User: The target is an HNH endonuclease from Gordonia: MLGEHSTPITAPDDGNGNGNGNGNGNGHPRPSGLIVVTNRGPAPPADPTGHGGHQHPPPGAWTYAPSARLRNQILHSDHTCRYPLCSRPSHECELDHLVKFDHADPSAGGWTVALNLIPLCTPDHHRKHQALWTPTMHTDRTITWHNPTTGQDITTHPR
The starting binder is a nanobody: QVQLQESGGGLVQAGGSLRLSCAASGITISDYNVAWYRQTPGKQRERIAIINIGGGTDYVDSVKGRFTISRDDAKNTMYLQMNSLIPEDTAVYYCNLKRYNWYGADKFWGRGTQVTVSS

Co-folded model of the target and the binder:
């Protein structure tokens, strides 16, 4: 089994033809072996309301604690904590609502559905309060993490 | 730029009816819970009706059966039908959009419209 190593390589085309002396001549050929990965574009963002695209609440959507079935579904899809750069195993994590659950009126908040839940370990629950990242869930469970202060984006994938 | 504009307020005699409207611009209400609040002088603003994204509604006891909240996402407008008005309904009425995120909520408020119910 060959691990996937064909990550796209971004090669800035800072060069144009320069094959001459200095002034600019340090050309090495661009890697002509770049693998063109035919890539489908990212899946669309999930419903920003936290309803997971459901028109009507599925069973358990208005209950704060996810069912065992829903928890297992998420842990099977996401094997680690989903906070950026974290690798803590997801079985050690709690499930966190990306759009807050409304305890007083569950219909008004984010629902307890797969596309509104991520595994989040206890240390990263504490880091969440620093408000460094704004997550956007996508329908394939890809998450775009946006830092509003720096403008930086990080993308994480389910593993 | 998000703006919510209420209309339909005014003076009405007890027993009468009014229909409040709230038109949104710069934002699409379909992703938001829609609510009406009211405030009398010296008191905190009170949520009296809400209609969520899925169409579920809730009302405070003092208006149940008399007031009806609705939304028309295609017209980007929300409504409050107020029937059997009593002087205790006199207040400034505000429309509200609210959506939760990871940390808290995005909220938008209208400027308010006065409703005065005379005996």
């Amino acid at each position: 089994m060959l691990g996937e190593h064909s990550t796209p390589i971004t090669a800035p085309d800072d060069g144009n033809g320069n094959g001459n002396g200095n002034g600019n001549g340090n050309g090495h050929p661009r890697p002509s072996g770049l693998i063109v990965v035919t890539n489908r574009g990212p899946a669309p963002p999930a419903d920003p309301t936290g309803h997971g695209g459901h028109q009507h609440p599925p069973p358990g959507a208005w209950t704060y604690a996810p069912s065992a079935r829903l928890r297992n579904q998420i842990l099977h899809s996401d094997h680690t904590c989903r906070y950026p750069l974290c690798s803590r195993p997801s079985h050690e994590c709690e499930l966190d609502h990306l759009v807050k659950f409304d305890h007083a009126d569950p219909s008004a908040g984010g629902w307890t559905v797969a596309l509104n839940l991520i595994p989040l370990c206890t240390p990263d629950h504490h880091r969440k309060h620093q408000a460094l990242w704004t997550p956007t869930m996508h329908t394939d469970r890809t998450i775009t993490w946006h830092n509003p202060t720096t403008g930086q984006d990080i993308t994480t994938h389910p593993r | 730029q998000v703006q919510l504009q209420e209309s339909g307020g005014g003076l009405v005699q007890a027993g009468g009816s009014l229909r409040l409207s709230c038109a949104a611009s710069g934002i699409t209400i379909s992703d938001y819970n829609v609510a009406w609040y009211r405030q009398t002088p010296g008191k905190q603003r009170e949520r009296i009706a809400i209609i969520n994204i899925g169409g579920g509604t809730d009302y405070v006891d003092s208006v149940k059966g008399r007031f009806t909240i609705s939304r028309d996402d295609a017209k980007n407008t929300m409504y409050l039908q107020m029937n059997s008005l009593i002087p205790e309904d006199t207040a400034v009425y505000y429309c509200n959009l609210k959506r939760y995120n990871w940390y808290g909520a995005d909220k938008f408020w209208g400027r308010g419209t006065q409703v005065t119910v005379s005996s």
Where do they meet?

Model: Mostly along the binder's CDR3 loop, where Tyr100, Asn101, Trp102 and Tyr103 face a target surface that includes Leu98, Lys100, Asp102, Lys128 and Trp133. Binder Asn33 in CDR1 reaches target Ala108, and binder Ile53 in CDR2 rests on target Thr49. Numbering runs sequentially along each chain, without an antibody scheme. All structures and effects here are computed, with no experimental confirmation.

User: What does mutating binder Tyr103 to Gly do?

Model: The predicted effect is negative. Tyrosine lies against target Lys128, Ala131 and Trp133 and hydrogen-bonds to the Trp133 backbone. Glycine has no side chain to cover that patch, and the mutant cannot be placed reliably.

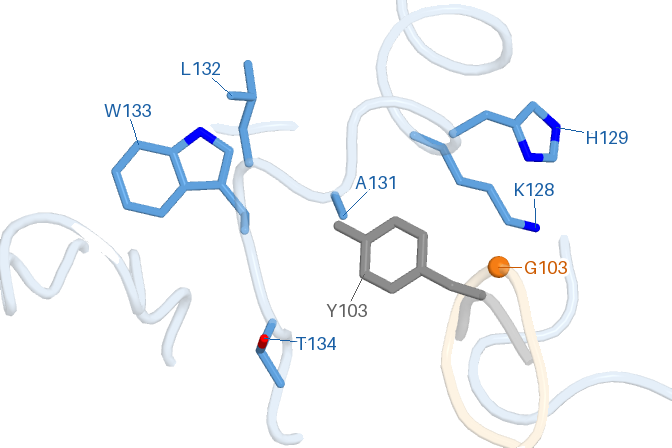
Binder Tyr103 (gray) to Gly (orange), with target residues including Lys128, Ala131 and Trp133 in blue. These views use one predicted model apiece and draw its polar contacts as dashes; the text counts only contacts that most of the models share.

User: And binder Asn33 to Trp?

Model: It is predicted to be very damaging. Asparagine hydrogen-bonds to the backbone of target Ala108, where a bulky indole may not fit. No dependable binding arrangement emerges.

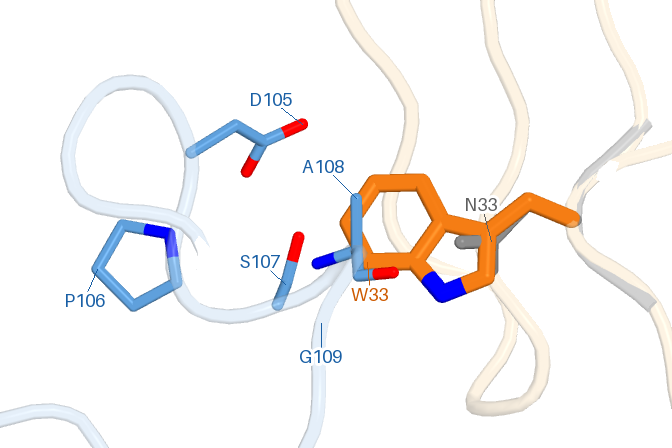
Asn33 to Trp, overlaid on the earlier pose, near target Ser107 and Ala108.

User: What about Arg99 to Trp, in the binder's CDR3?

Model: The predicted effect is strongly negative. Arginine has no consistent target contact and the mutant's placement is uncertain, so contacts don't explain this.

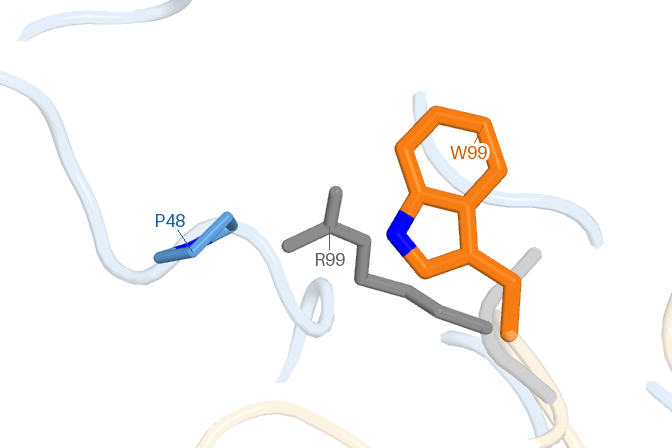
Arg99 to Trp, overlaid on the earlier pose, with target Pro48.

User: And Arg99 to Ile?

Model: This too is predicted to be very harmful, again without a reliable placement. Since two differently sized hydrophobic residues fare alike, arginine may help maintain the loop's shape.

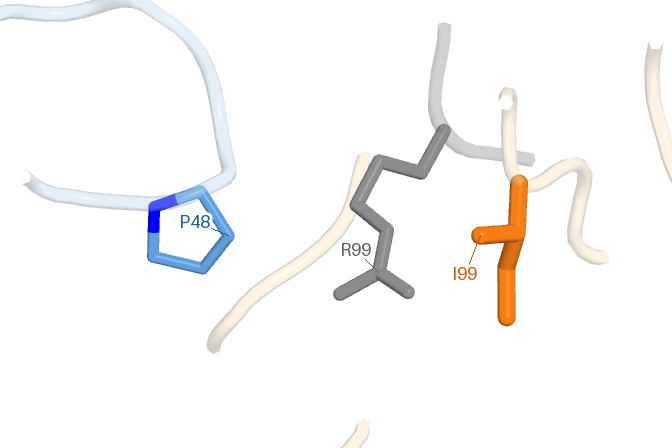
Arg99 to Ile, overlaid on the earlier pose, with target Pro48.

User: How does binder Tyr103 to Ile fare?

Model: It is predicted to be advantageous and becomes the best design so far. Isoleucine keeps contact with target Lys128 and Ala131 while giving up the packing and hydrogen bond at Trp133. Taken with glycine, this suggests the patch wants some nonpolar bulk but needs no aromatic ring.

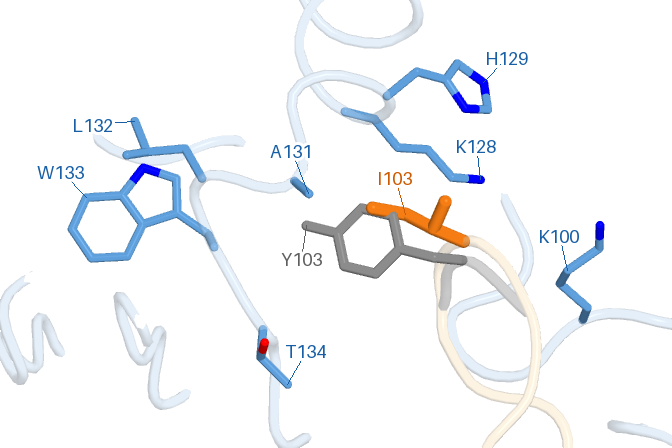
Tyr103 to Ile beside target Lys128, Ala131 and Trp133.

User: On that design, what does binder Trp102 to Gln do?

Model: The predicted effect is sharply negative. Tryptophan nestles among target Tyr83, Leu98, Leu120, Lys128, Pro135 and Trp145, hydrogen-bonds to Asp96, and pairs backbones with Leu98. Glutamine can donate a hydrogen bond but probably cannot fill this largely hydrophobic pocket. The mutant has no trustworthy pose.

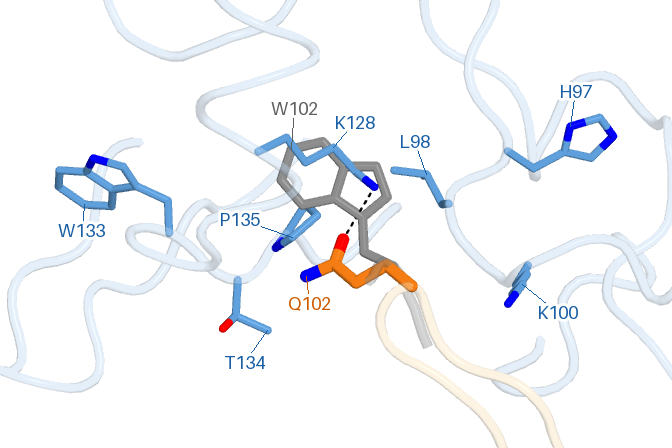
Trp102 to Gln with target Leu98, Lys128 and Pro135.

User: What about Gly104 to Ser, also in CDR3?

Model: It is predicted to be helpful, and joins Ile103 in the best design so far. Both residues only graze target Lys100. Elsewhere, binder Lys98 gains a salt bridge to target Asp102 and binder Ile53 meets target Pro48, while binder Asn33 loses its packing against target Ala108. Serine is less flexible than glycine and may steady the loop.

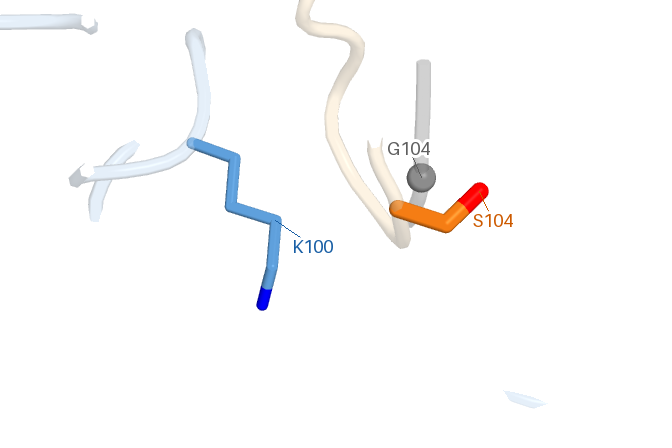
Gly104 to Ser near target Lys100.

User: And Asp58 to Trp, in the binder's CDR2?

Model: That is predicted to be very damaging. Neither residue holds a lasting target contact, but the newly gained contacts with target Pro48 and Asp102 disappear, suggesting an indirect effect.

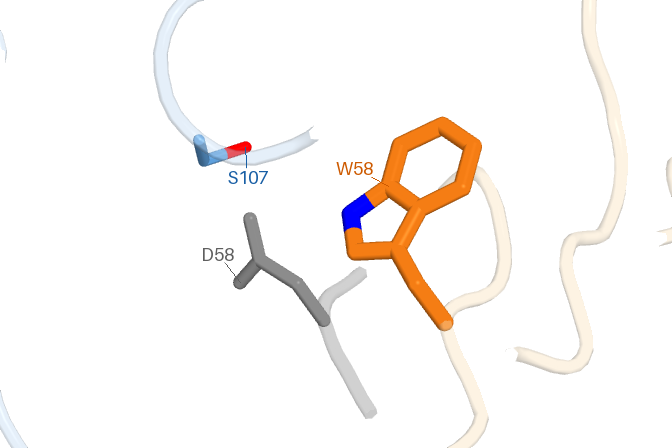
Asp58 to Trp with target Ser107.

User: What about Asp58 to Val?

Model: The predicted effect is also strongly negative. Valine makes no regular target contact either, and no contact change accounts for the result. Both mutants remove a negative charge, which may matter more than size.

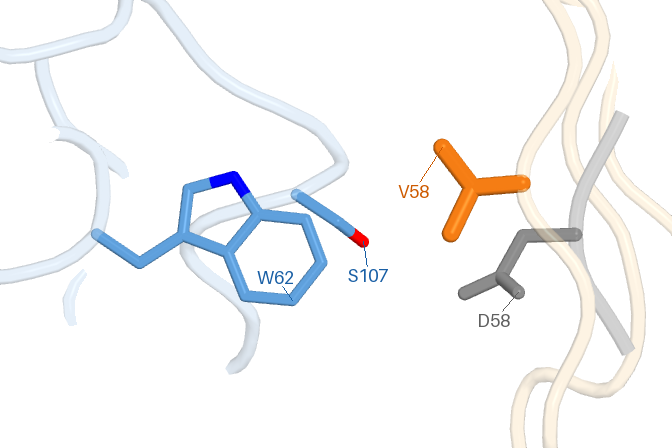
Asp58 to Val with target Trp62 and Ser107.

User: How does binder Tyr100 to His fare?

Model: It is predicted to be very harmful. Histidine retains tyrosine's packing against target Lys100, Asp102 and Gly109 and the hydrogen bond to Asp102, but loses Ala108. The larger ring may fill this spot better, though that loss seems modest for such a large effect.

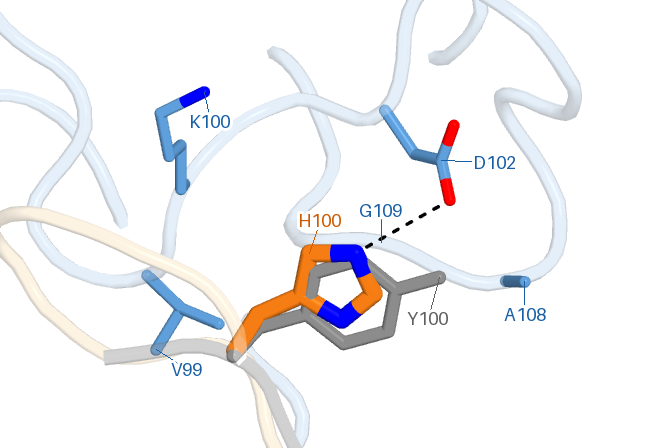
Tyr100 to His among target Lys100, Asp102, Ala108 and Gly109.

User: And binder Asn33 to Asp?

Model: The predicted effect is strongly negative, and the complex becomes uncertain. Aspartate has asparagine's shape but is charged and lacks its amide donor. As with tryptophan, disturbing the hydrogen bond to target Ala108's backbone may contribute.

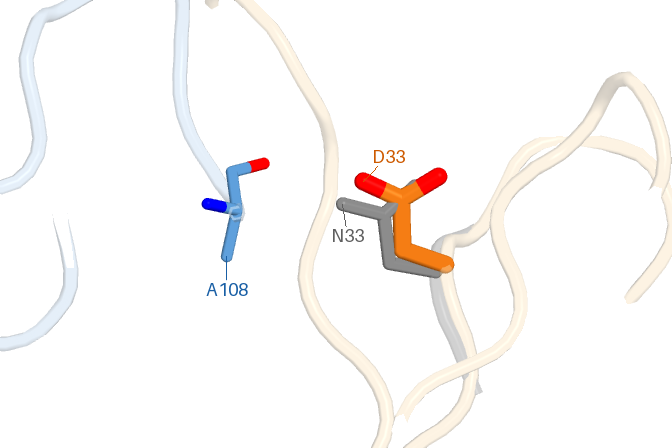
Asn33 to Asp, overlaid on the earlier pose, near target Ala108.

User: What does Asn52 to Phe do in CDR2?

Model: The predicted effect is positive, so the best design so far now carries Phe52, Ile103 and Ser104. Asparagine touches only target Thr49, whereas the ring also spans His51 and Ala108, plausibly burying more surface. Binder Lys98 now rests on target Ala108, and binder Lys107 takes over its salt bridge to target Asp102. Binder Asn33 loses its hydrogen bond, and binder Ile53 its packing against target Thr49.

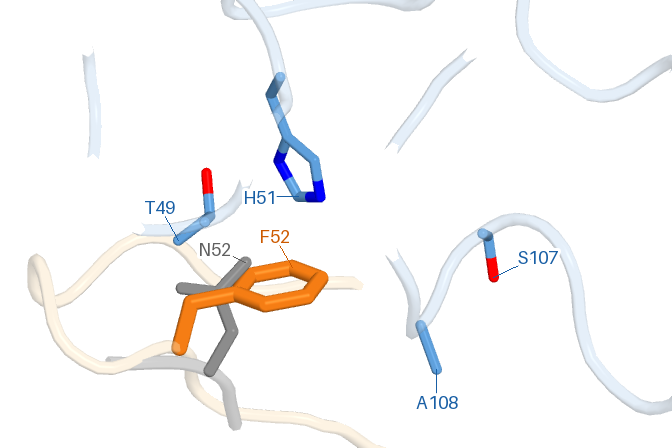
Asn52 to Phe beside target Thr49, His51 and Ala108.

User: What about binder Trp102 to Ile?

Model: It is predicted to be severely damaging. Isoleucine keeps only the packing and backbone pairing with target Leu98, losing the rest of the pocket and the hydrogen bonds to target Asp96 and Lys128. Hydrophobicity alone seems no substitute for the indole's reach and donor.

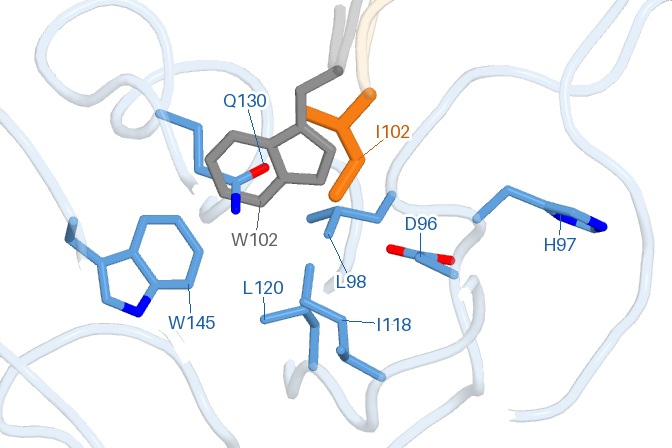
Trp102 to Ile with target Asp96, Leu98, Leu120 and Trp145.

User: And binder Phe52 to Trp?

Model: It is predicted to be tolerated, with about the same result, so Phe52 stays. Both rings cover target Thr49, His51 and Ala108. Binder Ile53 regains target Thr49 while binder Ile50 and Lys98 lose target Ala108, changes that may cancel out.

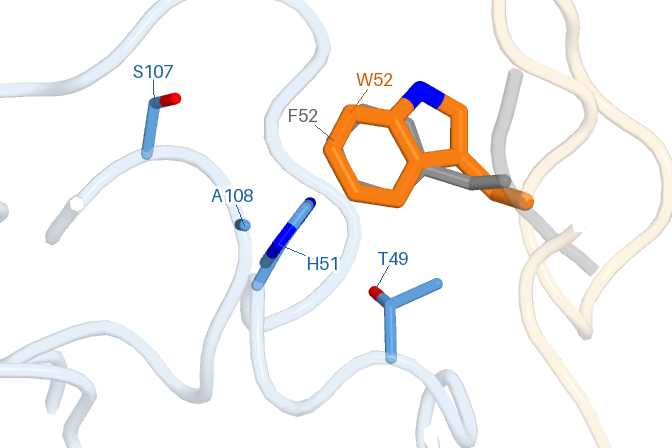
Phe52 to Trp beside target Thr49, His51 and Ala108.

User: How does binder Ile53 to Asn fare?

Model: The mutation is predicted to be harmful. Isoleucine only brushes target Thr49, and asparagine lightly touches both Pro48 and Thr49. Binder Asn33 even recovers its hydrogen bond to target Ala108, so the contacts offer no clear explanation.

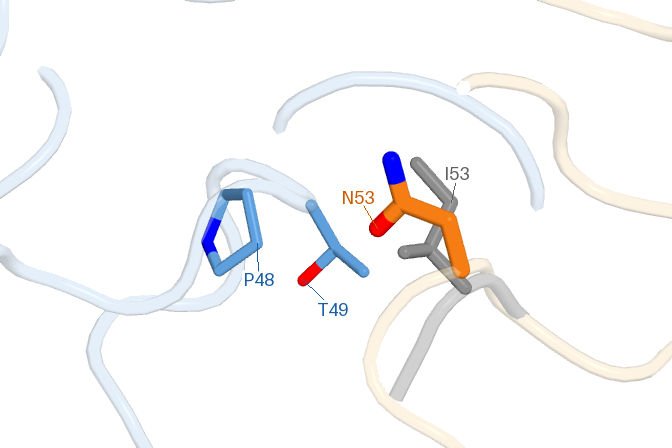
Ile53 to Asn near target Pro48 and Thr49.

User: Which design is best overall?

Model: The one combining Asn52 to Phe, Tyr103 to Ile and Gly104 to Ser. Their joint predicted effect is strongly positive relative to the start, and the interface is modelled with confidence.

Its sequence is: QVQLQESGGGLVQAGGSLRLSCAASGITISDYNVAWYRQTPGKQRERIAIIFIGGGTDYVDSVKGRFTISRDDAKNTMYLQMNSLIPEDTAVYYCNLKRYNWISADKFWGRGTQVTVSS

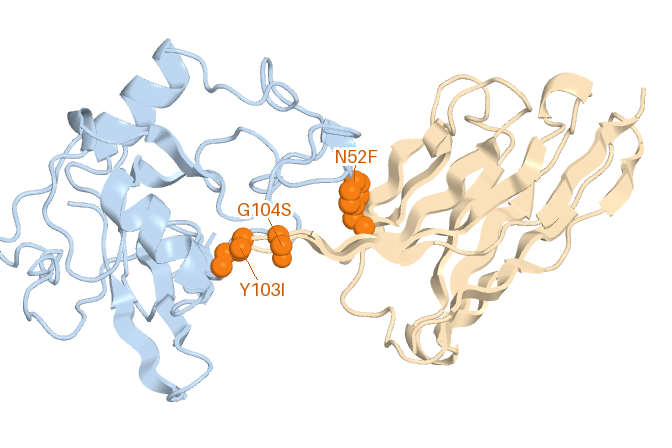
The whole final complex, with the target pale blue, the binder pale orange and the mutated side chains as orange spheres.

User: What does this target want from a binder?

Model: The predictions favor a CDR3 built around tryptophan at binder position 102, filling the target pocket around Leu98, Leu120 and Trp145 and hydrogen-bonding to Asp96. Beside it, binder Asn101 pairs backbones with target Lys100, and binder Tyr100 spans target Asp102 and Ala108. They also favor a compact hydrophobic residue at binder position 103, serine over glycine at 104, and an aromatic ring at 52. In the final model, binder Lys107 and framework Arg47 form salt bridges with target Asp102 and Asp105 respectively, though no mutant tests either.

On the binder, the predictions argue against shrinking Trp102 or Tyr100, stripping position 103 to glycine, putting tryptophan or aspartate at 33, or putting asparagine at 53. They also favor keeping Arg99 and Asp58 over hydrophobic replacements, even though neither consistently touches the target.